Interviewer: The target is prefoldin subunit beta from Pyrobaculum calidifontis: MAQVPPSLQDLANRYNQAQAQLQSVLLRKQQYEAELREVDKAISEIEKLPQDAKIFKSVGNFLVQQSRDAALQELKDRKELLELHVKTLAKQESMLREQLEKLKEELNKELAKLRGGQEAAKGGG

The starting binder is an antibody Fv: VH: QVQLVQSGAEVKKPGSSVKVSCKASGGLDDFLSIHWVRQAPGQGLEWMGEIRIFTGRTDYNQRFKGRVTITADESTSTAYMELSSLRSEDTAVYYCARADIDIGPGIFDIWGQGTLVTVSS VL: DIVMTQTPLSLSVTPGQPASISCRSSQSLLSLFGDNRLHWYLQKPGQSPQLLIYEGSNRFSGVPDRFSGSGSGTDFTLKISRVEAEDVGVYYCMQSLLNPYTFGQGTKLEIK

Backbone model:
């Protein structure tokens, strides 16, 4: 009865850790992308308003008033920030997917060695 | 550990122009924007304008619009501020400063060492 | 332009004693996203400014916990619970809500 080799256990642990990291990155990216869509919609709607319009937003227990132009400046700044966050997370996602493929290949190699060793011991008997 | 390193002190005549450089030693990867702030001798701080690294968009303090131009060269990780039609009241230390993506817009977490520009006849 | 008014403009403090600096803006600095676009900088003698507090109350990395920021809207306060010799310099508040970004006049802190 073969025990799990330390190298196989290490690879499995690293794979599981990378998979958890990927799921975290994907969730954060989805959250930023959702906010980016809401910000884009807000910009589109506010651009239709007359120049002297006032914008109100409820923030906790407060109402915040801004001029149309100030609100657009704030929203466009937010959009640029969100776009950069999404770009950064997309790079992290790509790196983690590559890491997972490499670890998957290494795991398959170690499993093949274990099966080969198990076959040789059974045959040699 | 990003550092902003500015070009050296300059002495200029009225009516001329000055171009101050600001090099990011660790590159521009995490930069949201670079800002320029000046300080006349014995005086407070005055924001001049900014450039957004990702988009190249610039915003200027209207007091300086028409005289100030801010640019960035990503290949050399260097931003520039050019001030034209210099006057004696433009004598000041000029700083560049970074706004980082994680902290947010308009928050200057890293500043250059400053560049003294003296305008005298 | 948003006018930023600091009081006092000069402050002389015995080491170990508290200090308090006020910053008032000519209009609310509360953004549509619920953060206060008010930041505090310290410029030590002969040095570039350095960030202390951002968005009203967030202490920047590496800043000692004797520094704290409070306030909202138009009235903000920077407090130093026990002043040390290294705290000497000029303190500036700055708003980043509207172009042009503007600074207070500065508060010079000296040791008695």
């Amino acid at each position: 009865m073969a025990q799990v080799p330390p190298s196989l256990q290490d690879l499995a642990n690293r794979y599981n850790q990378a998979q958890a990291q990927l799921q975290s990155v994907l969730l954060r990216k989805q959250q930023y992308e959702a906010e980016l869509r809401e910000v884009d919609k807000a910009i589109s709607e506010i651009e239709k308003l007359p120049q002297d319009a006032k914008i109100f937003k409820s923030v906790g227990n407060f109402l915040v008033q801004q001029s149309r132009d100030a609100a657009l400046q704030e929203l466009k700044d937010r959009k640029e920030l969100l776009e950069l966050h999404v770009k950064t997370l997309a790079k992290q996602e790509s790196m983690l997917r590559e890491q997972l493929e490499k670890l998957k290949e290494e795991l398959n190699k170690e499993l093949a060695k274990l099966r080969g060793g198990q076959e040789a011991a059974k045959g040699g008997g | 550990q990003v550092q902003l390193v500015q070009s050296g002190a300059e002495v200029k005549k009225p009516g001329s122009s000055v171009k101050v450089s600001c090099k990011a030693s660790g590159g521009l990867d995490d930069f949201l924007s670079i800002h320029w702030v000046r300080q006349a001798p014995g005086q407070g701080l005055e924001w001049m304008g900014e450039i957004r690294i990702f988009t190249g968009r610039t915003d200027y303090n209207q007091r300086f619009k028409g005289r100030v131009t801010i640019t960035a060269d990503e290949s050399t990780s260097t931003a520039y501020m050019e001030l034209s039609s210099l006057r004696s009241e433009d004598t000041a230390v000029y700083y560049c400063a970074r706004a980082d993506i994680d902290i947010g817009p308009g928050i200057f977490d890293i500043w250059g060492q400053g560049t003294l520009v003296t305008v005298s006849s | 332009d948003i006018v930023m008014t600091q009081t006092p403009l000069s402050l002389s403090v015995t080491p170990g004693q508290p200090a308090s600096i006020s910053c008032r803006s000519s209009q609310s600095l509360l953004s549509l996203f619920g953060d206060n676009r008010l930041h505090w900088y310290l410029q030590k003698p002969g040095q570039s400014p350095q960030l202390l507090i951002y968005e009203g109350s967030n202490r920047f990395s590496g800043v000692p916990d004797r520094f704290s920021g409070s306030g909202s809207g138009t009235d903000f306060t920077l407090k130093i619970s026990r002043v040390e010799a290294e705290d000497v310099g000029v303190y500036y508040c700055m708003q980043s809500l509207l172009n042009p970004y503007t600074f207070g006049q500065g508060t010079k802190l000296e040791i008695k």

Where do they meet?

Designer: Mostly along a target helix bearing acidic Glu74, Asp77 and Glu80, then hydrophobic Leu81 and Leu84, with neighbouring strands supplying Lys57, Val64 and Gln66. Binder residues are marked HC or LC for heavy or light chain, unmarked residues are the target's, and numbering is sequential along each chain. All structures and outcomes are computed, not measured by experiment.

Interviewer: Do HC Arg52 to His, LC Leu97 to Thr and LC Leu98 to Glu improve complementarity?

Designer: No, predicted binding is about unchanged. In CDR-H2, HC Arg52 forms salt bridges with Asp77 and Glu80, whereas the shorter histidine hydrogen-bonds only to Glu80. In CDR-L3, LC Thr97 stays peripheral and LC Glu98 gives up packing against Ala70. A new bridge from HC Asp29 to Lys91 may compensate. The baseline stays.

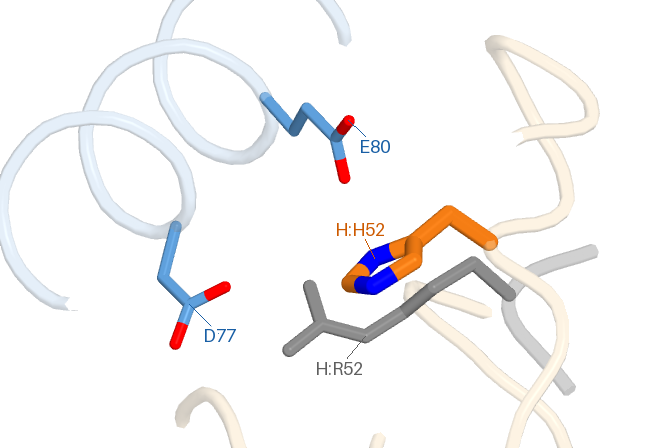
HC Arg52 to His, with the old side chain gray, the new one orange, and target Asp77 and Glu80 blue. These views use one predicted model apiece and draw its polar contacts as dashes; some don't hold up in repeat predictions, and the text doesn't count them.

Interviewer: Does the mutant with HC Gly104 to Arg and LC Phe33 to Tyr outperform the baseline?

Designer: No, they are predicted to perform alike, so neither change is kept. LC Phe33, in CDR-L1, rests against Glu74, Leu75 and Arg78, while the more polar tyrosine retains only Arg78. HC position 104, in CDR-H3, makes no lasting contact either way.

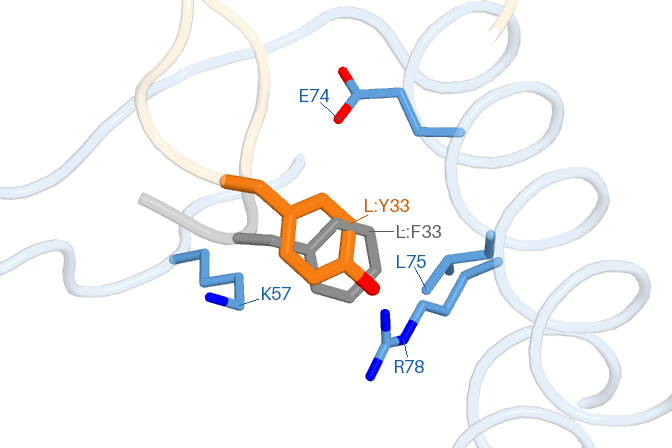
LC Phe33 to Tyr, beside target Glu74, Leu75 and Arg78.

Interviewer: Would you expect HC Ile101 to Met and LC Phe33 to Trp to destabilise the complex?

Designer: No, it is predicted to be slightly stabilised, and this becomes the baseline. HC Met101, in CDR-H3, still meets Leu84 and His85, and LC Trp33 still meets Glu74, Leu75 and Arg78. A flexible chain or broader ring may fit those surfaces better, but their effects cannot be separated.

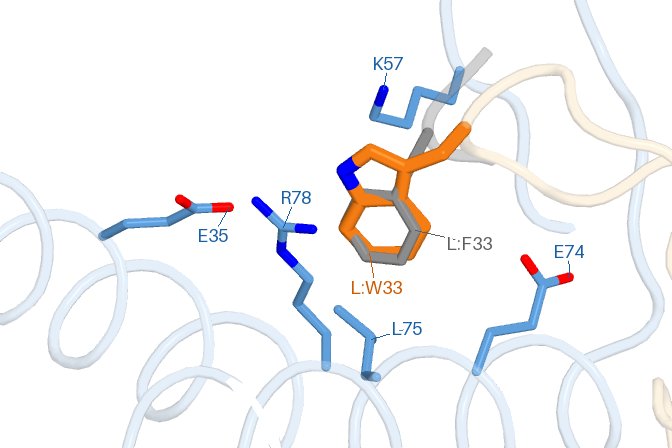
LC Phe33 to Trp, beside target Glu74, Leu75 and Arg78.

Interviewer: Do LC Trp33 to Tyr and LC Arg37 to Tyr improve the fit?

Designer: No, predicted binding worsens, and both are dropped. In CDR-L1, LC Tyr37 packs against and hydrogen-bonds to Glu74, which the arginine only grazes, while LC Tyr33 loses Leu75. Removing a positive charge near Glu74 and Asp77 may cost more than the new bond returns.

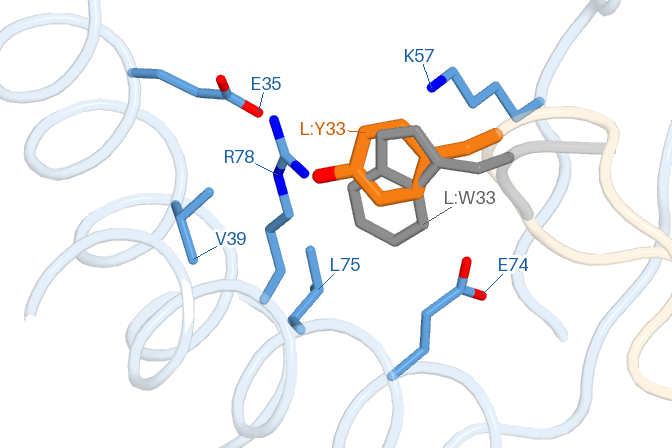
LC Trp33 to Tyr, with target Lys57, Glu74, Leu75 and Arg78.

Interviewer: Does HC Phe54 to Ile with LC Trp33 to Asn beat the baseline?

Designer: No, they come out alike in the predictions, so the baseline holds. HC Ile54, in CDR-H2, keeps Leu84 and Lys87 but loses Glu83. Small, polar LC Asn33 exchanges the ring's packing for a backbone hydrogen bond with Glu74, which suggests an aromatic is not essential there.

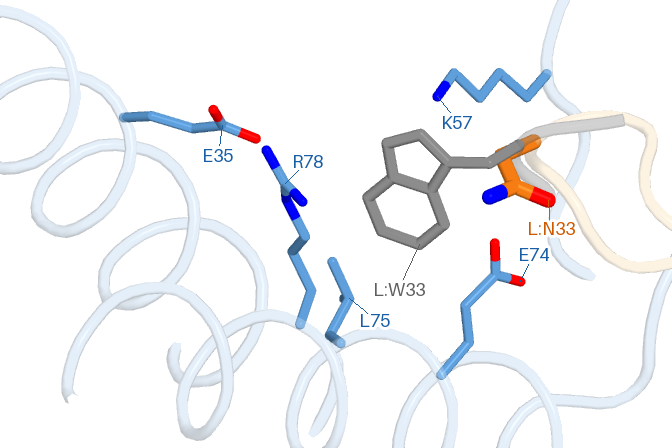
LC Trp33 to Asn, beside target Glu74, Leu75 and Arg78.

Interviewer: Would LC Asn99 to Thr destabilise the complex?

Designer: No, the modelled complex is stabilised, making this the baseline. In CDR-L3, the asparagine merely brushes Gln73. Threonine packs against it and hydrogen-bonds through both backbone and side chain. Nothing else is changed, so threonine earns the credit, probably because its hydroxyl suits glutamine's amide while its methyl adds packing.

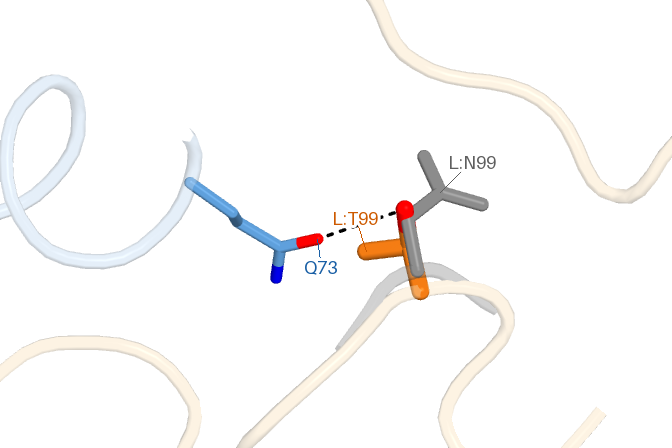
LC Asn99 to Thr, beside target Gln73.

Interviewer: Do HC Met101 to Ile and LC Leu97 to Ile improve complementarity?

Designer: No, computed binding is much the same, and neither is kept. HC Ile101 holds Leu84 but loses His85. LC Leu97 now packs against Gln66 and Glu74, with a backbone hydrogen bond to Gln73, whereas isoleucine only skims them. New hydrogen bonds from LC Ser28 to Gln66 and LC Ser31 to Glu74 may offset that.

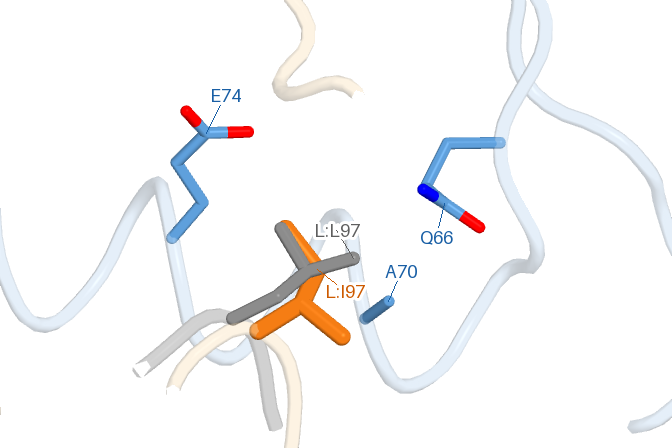
LC Leu97 to Ile, beside target Gln66, Ala70 and Glu74.

Interviewer: Does the mutant with HC Phe54 to Tyr, HC Thr55 to Asn and HC Arg57 to Asn outperform the baseline?

Designer: No, it is predicted to underperform and is set aside. HC Tyr54 preserves packing against Glu83 and Lys87, and HC Asn55 gains a hydrogen bond to Glu80, but HC Asn57 forfeits arginine's salt bridge to that residue. A neutral amide may be a poor substitute on this acidic patch, though light-chain contacts also slip.

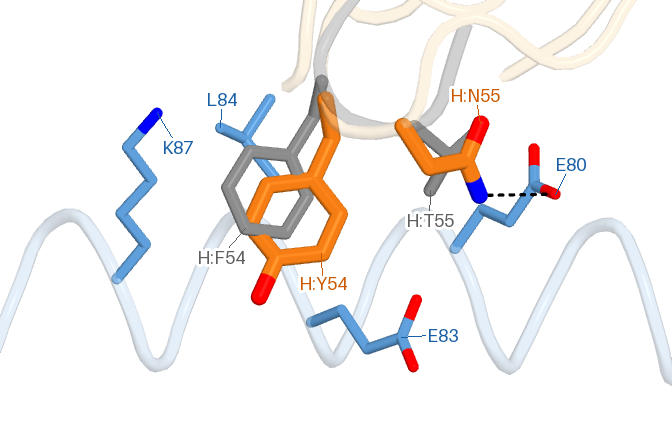
HC Phe54 to Tyr and HC Thr55 to Asn, with target Glu80, Glu83, Leu84 and Lys87.

Interviewer: Would you expect LC Trp33 to Tyr with LC Leu97 to Ile to destabilise the complex?

Designer: Yes, destabilisation is predicted, so the baseline stands. The tyrosine keeps Arg78 but loses Glu74 and Leu75. The isoleucine keeps Glu74 but loses Gln66 and the backbone bond to Gln73. Loosening both loops together may be too much to absorb.

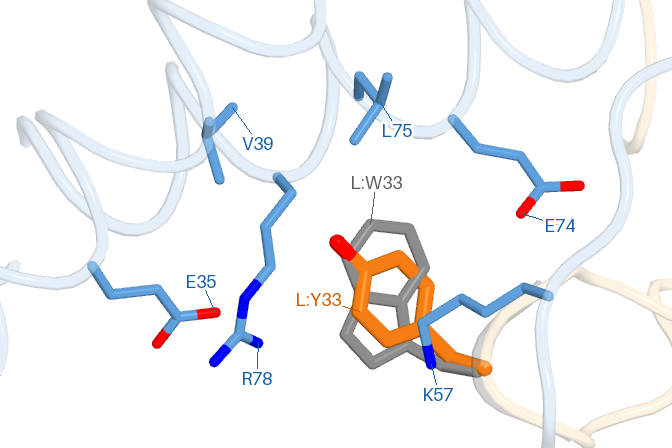
LC Trp33 to Tyr, near target Glu74, Leu75 and Arg78.

Interviewer: Does HC Leu28 to Phe with LC Trp33 to Tyr improve the fit?

Designer: No, expected binding hardly moves, and neither carries forward. HC position 28, in CDR-H1, has no stable target contact with either side chain. LC Tyr33 again retains only Arg78, while HC Thr55 settles against Glu80.

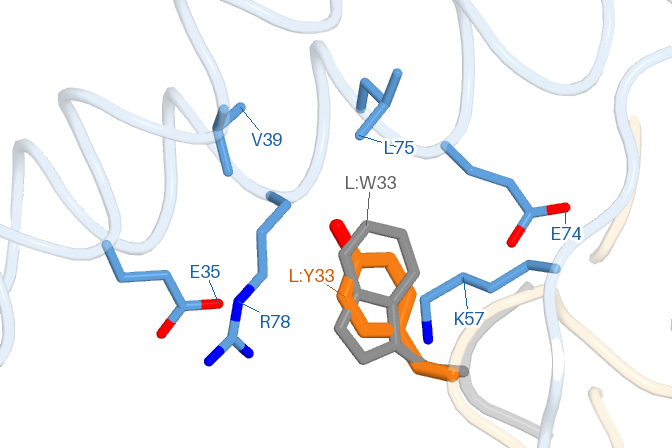
LC Trp33 to Tyr, alongside target Lys57, Glu74, Leu75 and Arg78.

Interviewer: Does LC Trp33 to Tyr alone outperform the baseline?

Designer: No, the two are predicted to bind alike, so tryptophan stays. Packing again narrows to Arg78, and HC Thr55 gains a hydrogen bond to Glu80. With the change isolated, tryptophan's extra reach to Glu74 and Leu75 appears dispensable.

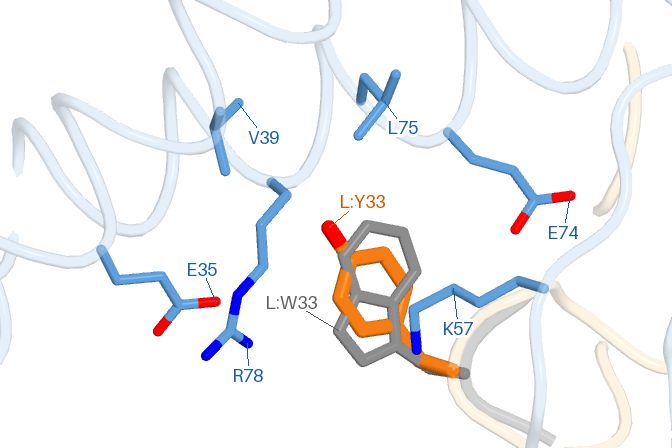
LC Trp33 to Tyr, shown with target Glu74, Leu75 and Arg78.

Interviewer: Would HC Gly104 to Arg, HC Ile107 to Ala and LC Trp33 to Tyr destabilise the complex?

Designer: No, it is predicted to be stabilised, and all three enter the baseline. LC Tyr33 loses Leu75 but lies against Lys57, Glu74 and Arg78, with a backbone hydrogen bond to Glu74. HC Met101 leaves Leu84 and His85, while HC Phe31 reaches Leu81, and HC Asp30 meets Leu84 and forms a salt bridge with Lys87.

Neither changed CDR-H3 position has a steady hold on the target before or after, so they may act by reshaping the loops. No single change can claim the gain.

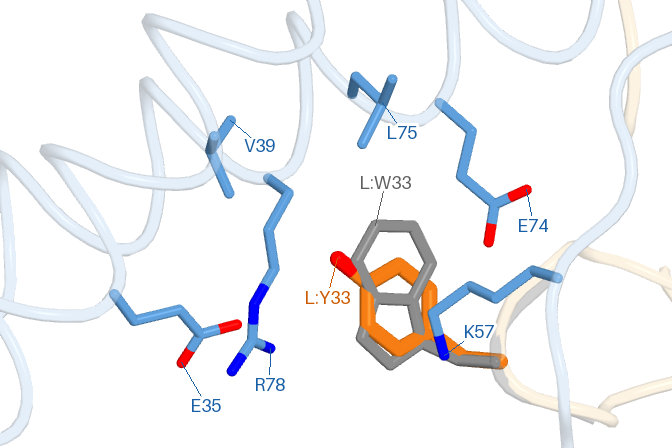
LC Trp33 to Tyr, next to target Lys57, Glu74, Leu75 and Arg78.

Interviewer: Do HC Ala107 to Gly, LC Asp35 to Thr and LC Leu97 to Ile improve complementarity?

Designer: No, predicted binding is similar, and the baseline remains. HC position 107 and LC position 35, in CDR-L1, still lack lasting contacts, and LC Ile97 loosens from Ala70. The bridge from HC Asp30 to Lys87 disappears, perhaps balanced by hydrogen bonds from HC Thr55 to Glu80 and LC Gln27 to Ser67.

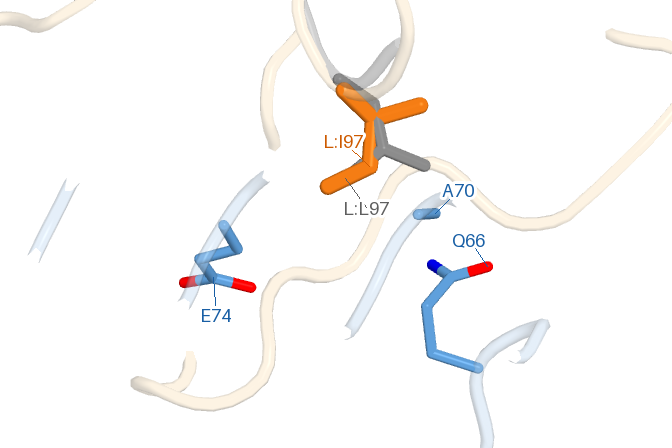
LC Leu97 to Ile, near target Gln66, Ala70 and Glu74.

Interviewer: Does the HC Met101 to Tyr mutant outperform the baseline?

Designer: No, it underperforms in the predictions, so methionine stays. That side chain now nestles against Glu80 and Leu81, whereas tyrosine only grazes them and Leu84. The rigid ring probably follows the helix surface less easily.

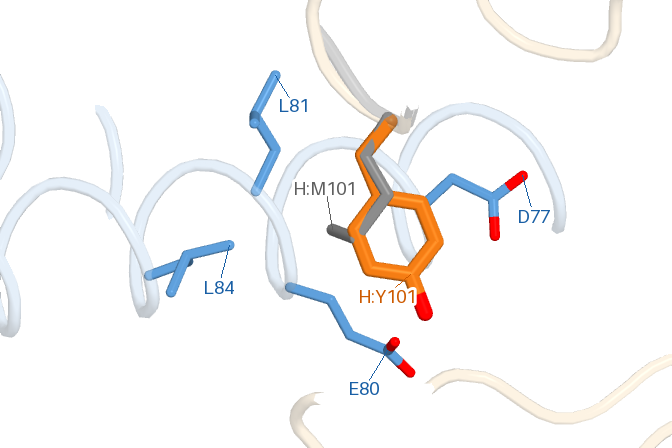
HC Met101 to Tyr, with target Asp77, Glu80, Leu81 and Leu84.

Interviewer: Which design is best overall?

Designer: The one with HC Met101, HC Arg104, HC Ala107, LC Tyr33 and LC Thr99: VH: QVQLVQSGAEVKKPGSSVKVSCKASGGLDDFLSIHWVRQAPGQGLEWMGEIRIFTGRTDYNQRFKGRVTITADESTSTAYMELSSLRSEDTAVYYCARADMDIRPGAFDIWGQGTLVTVSS VL: DIVMTQTPLSLSVTPGQPASISCRSSQSLLSLYGDNRLHWYLQKPGQSPQLLIYEGSNRFSGVPDRFSGSGSGTDFTLKISRVEAEDVGVYYCMQSLLTPYTFGQGTKLEIK

It is predicted to bind far better than the start, with moderate confidence in the modelled interface.

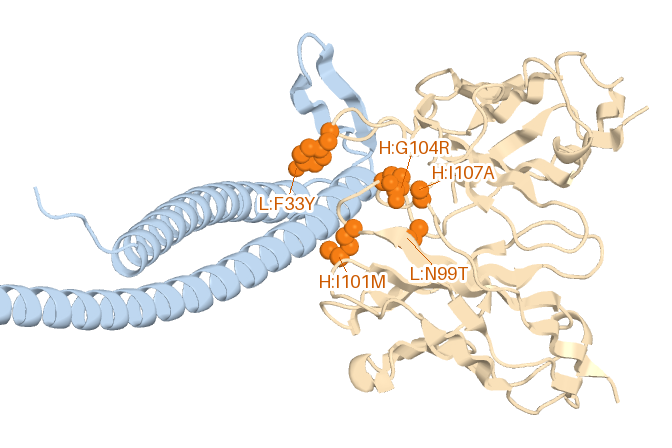
The whole final complex, with the target pale blue, the binder pale orange and side chains that differ from the start as orange spheres.

Interviewer: So what does this target want from a binder?

Designer: The predictions favor positive charge facing the acidic helix: HC Arg52 and HC Arg57 at Asp77 and Glu80, and LC Arg37 at Glu74. They favor hydrophobic HC Phe31, HC Phe54 and HC Met101 around Leu81 and Leu84, with LC Leu30 and LC Leu32 against the strands. The clearest single preference is threonine at LC 99, facing Gln73, while LC 33 tolerates several side chains.

They disfavor tyrosine at HC 101 and pairing LC Tyr33 with LC Ile97. Removing the charge of HC Arg57 or LC Arg37 also looks risky, though that evidence comes only from combined changes.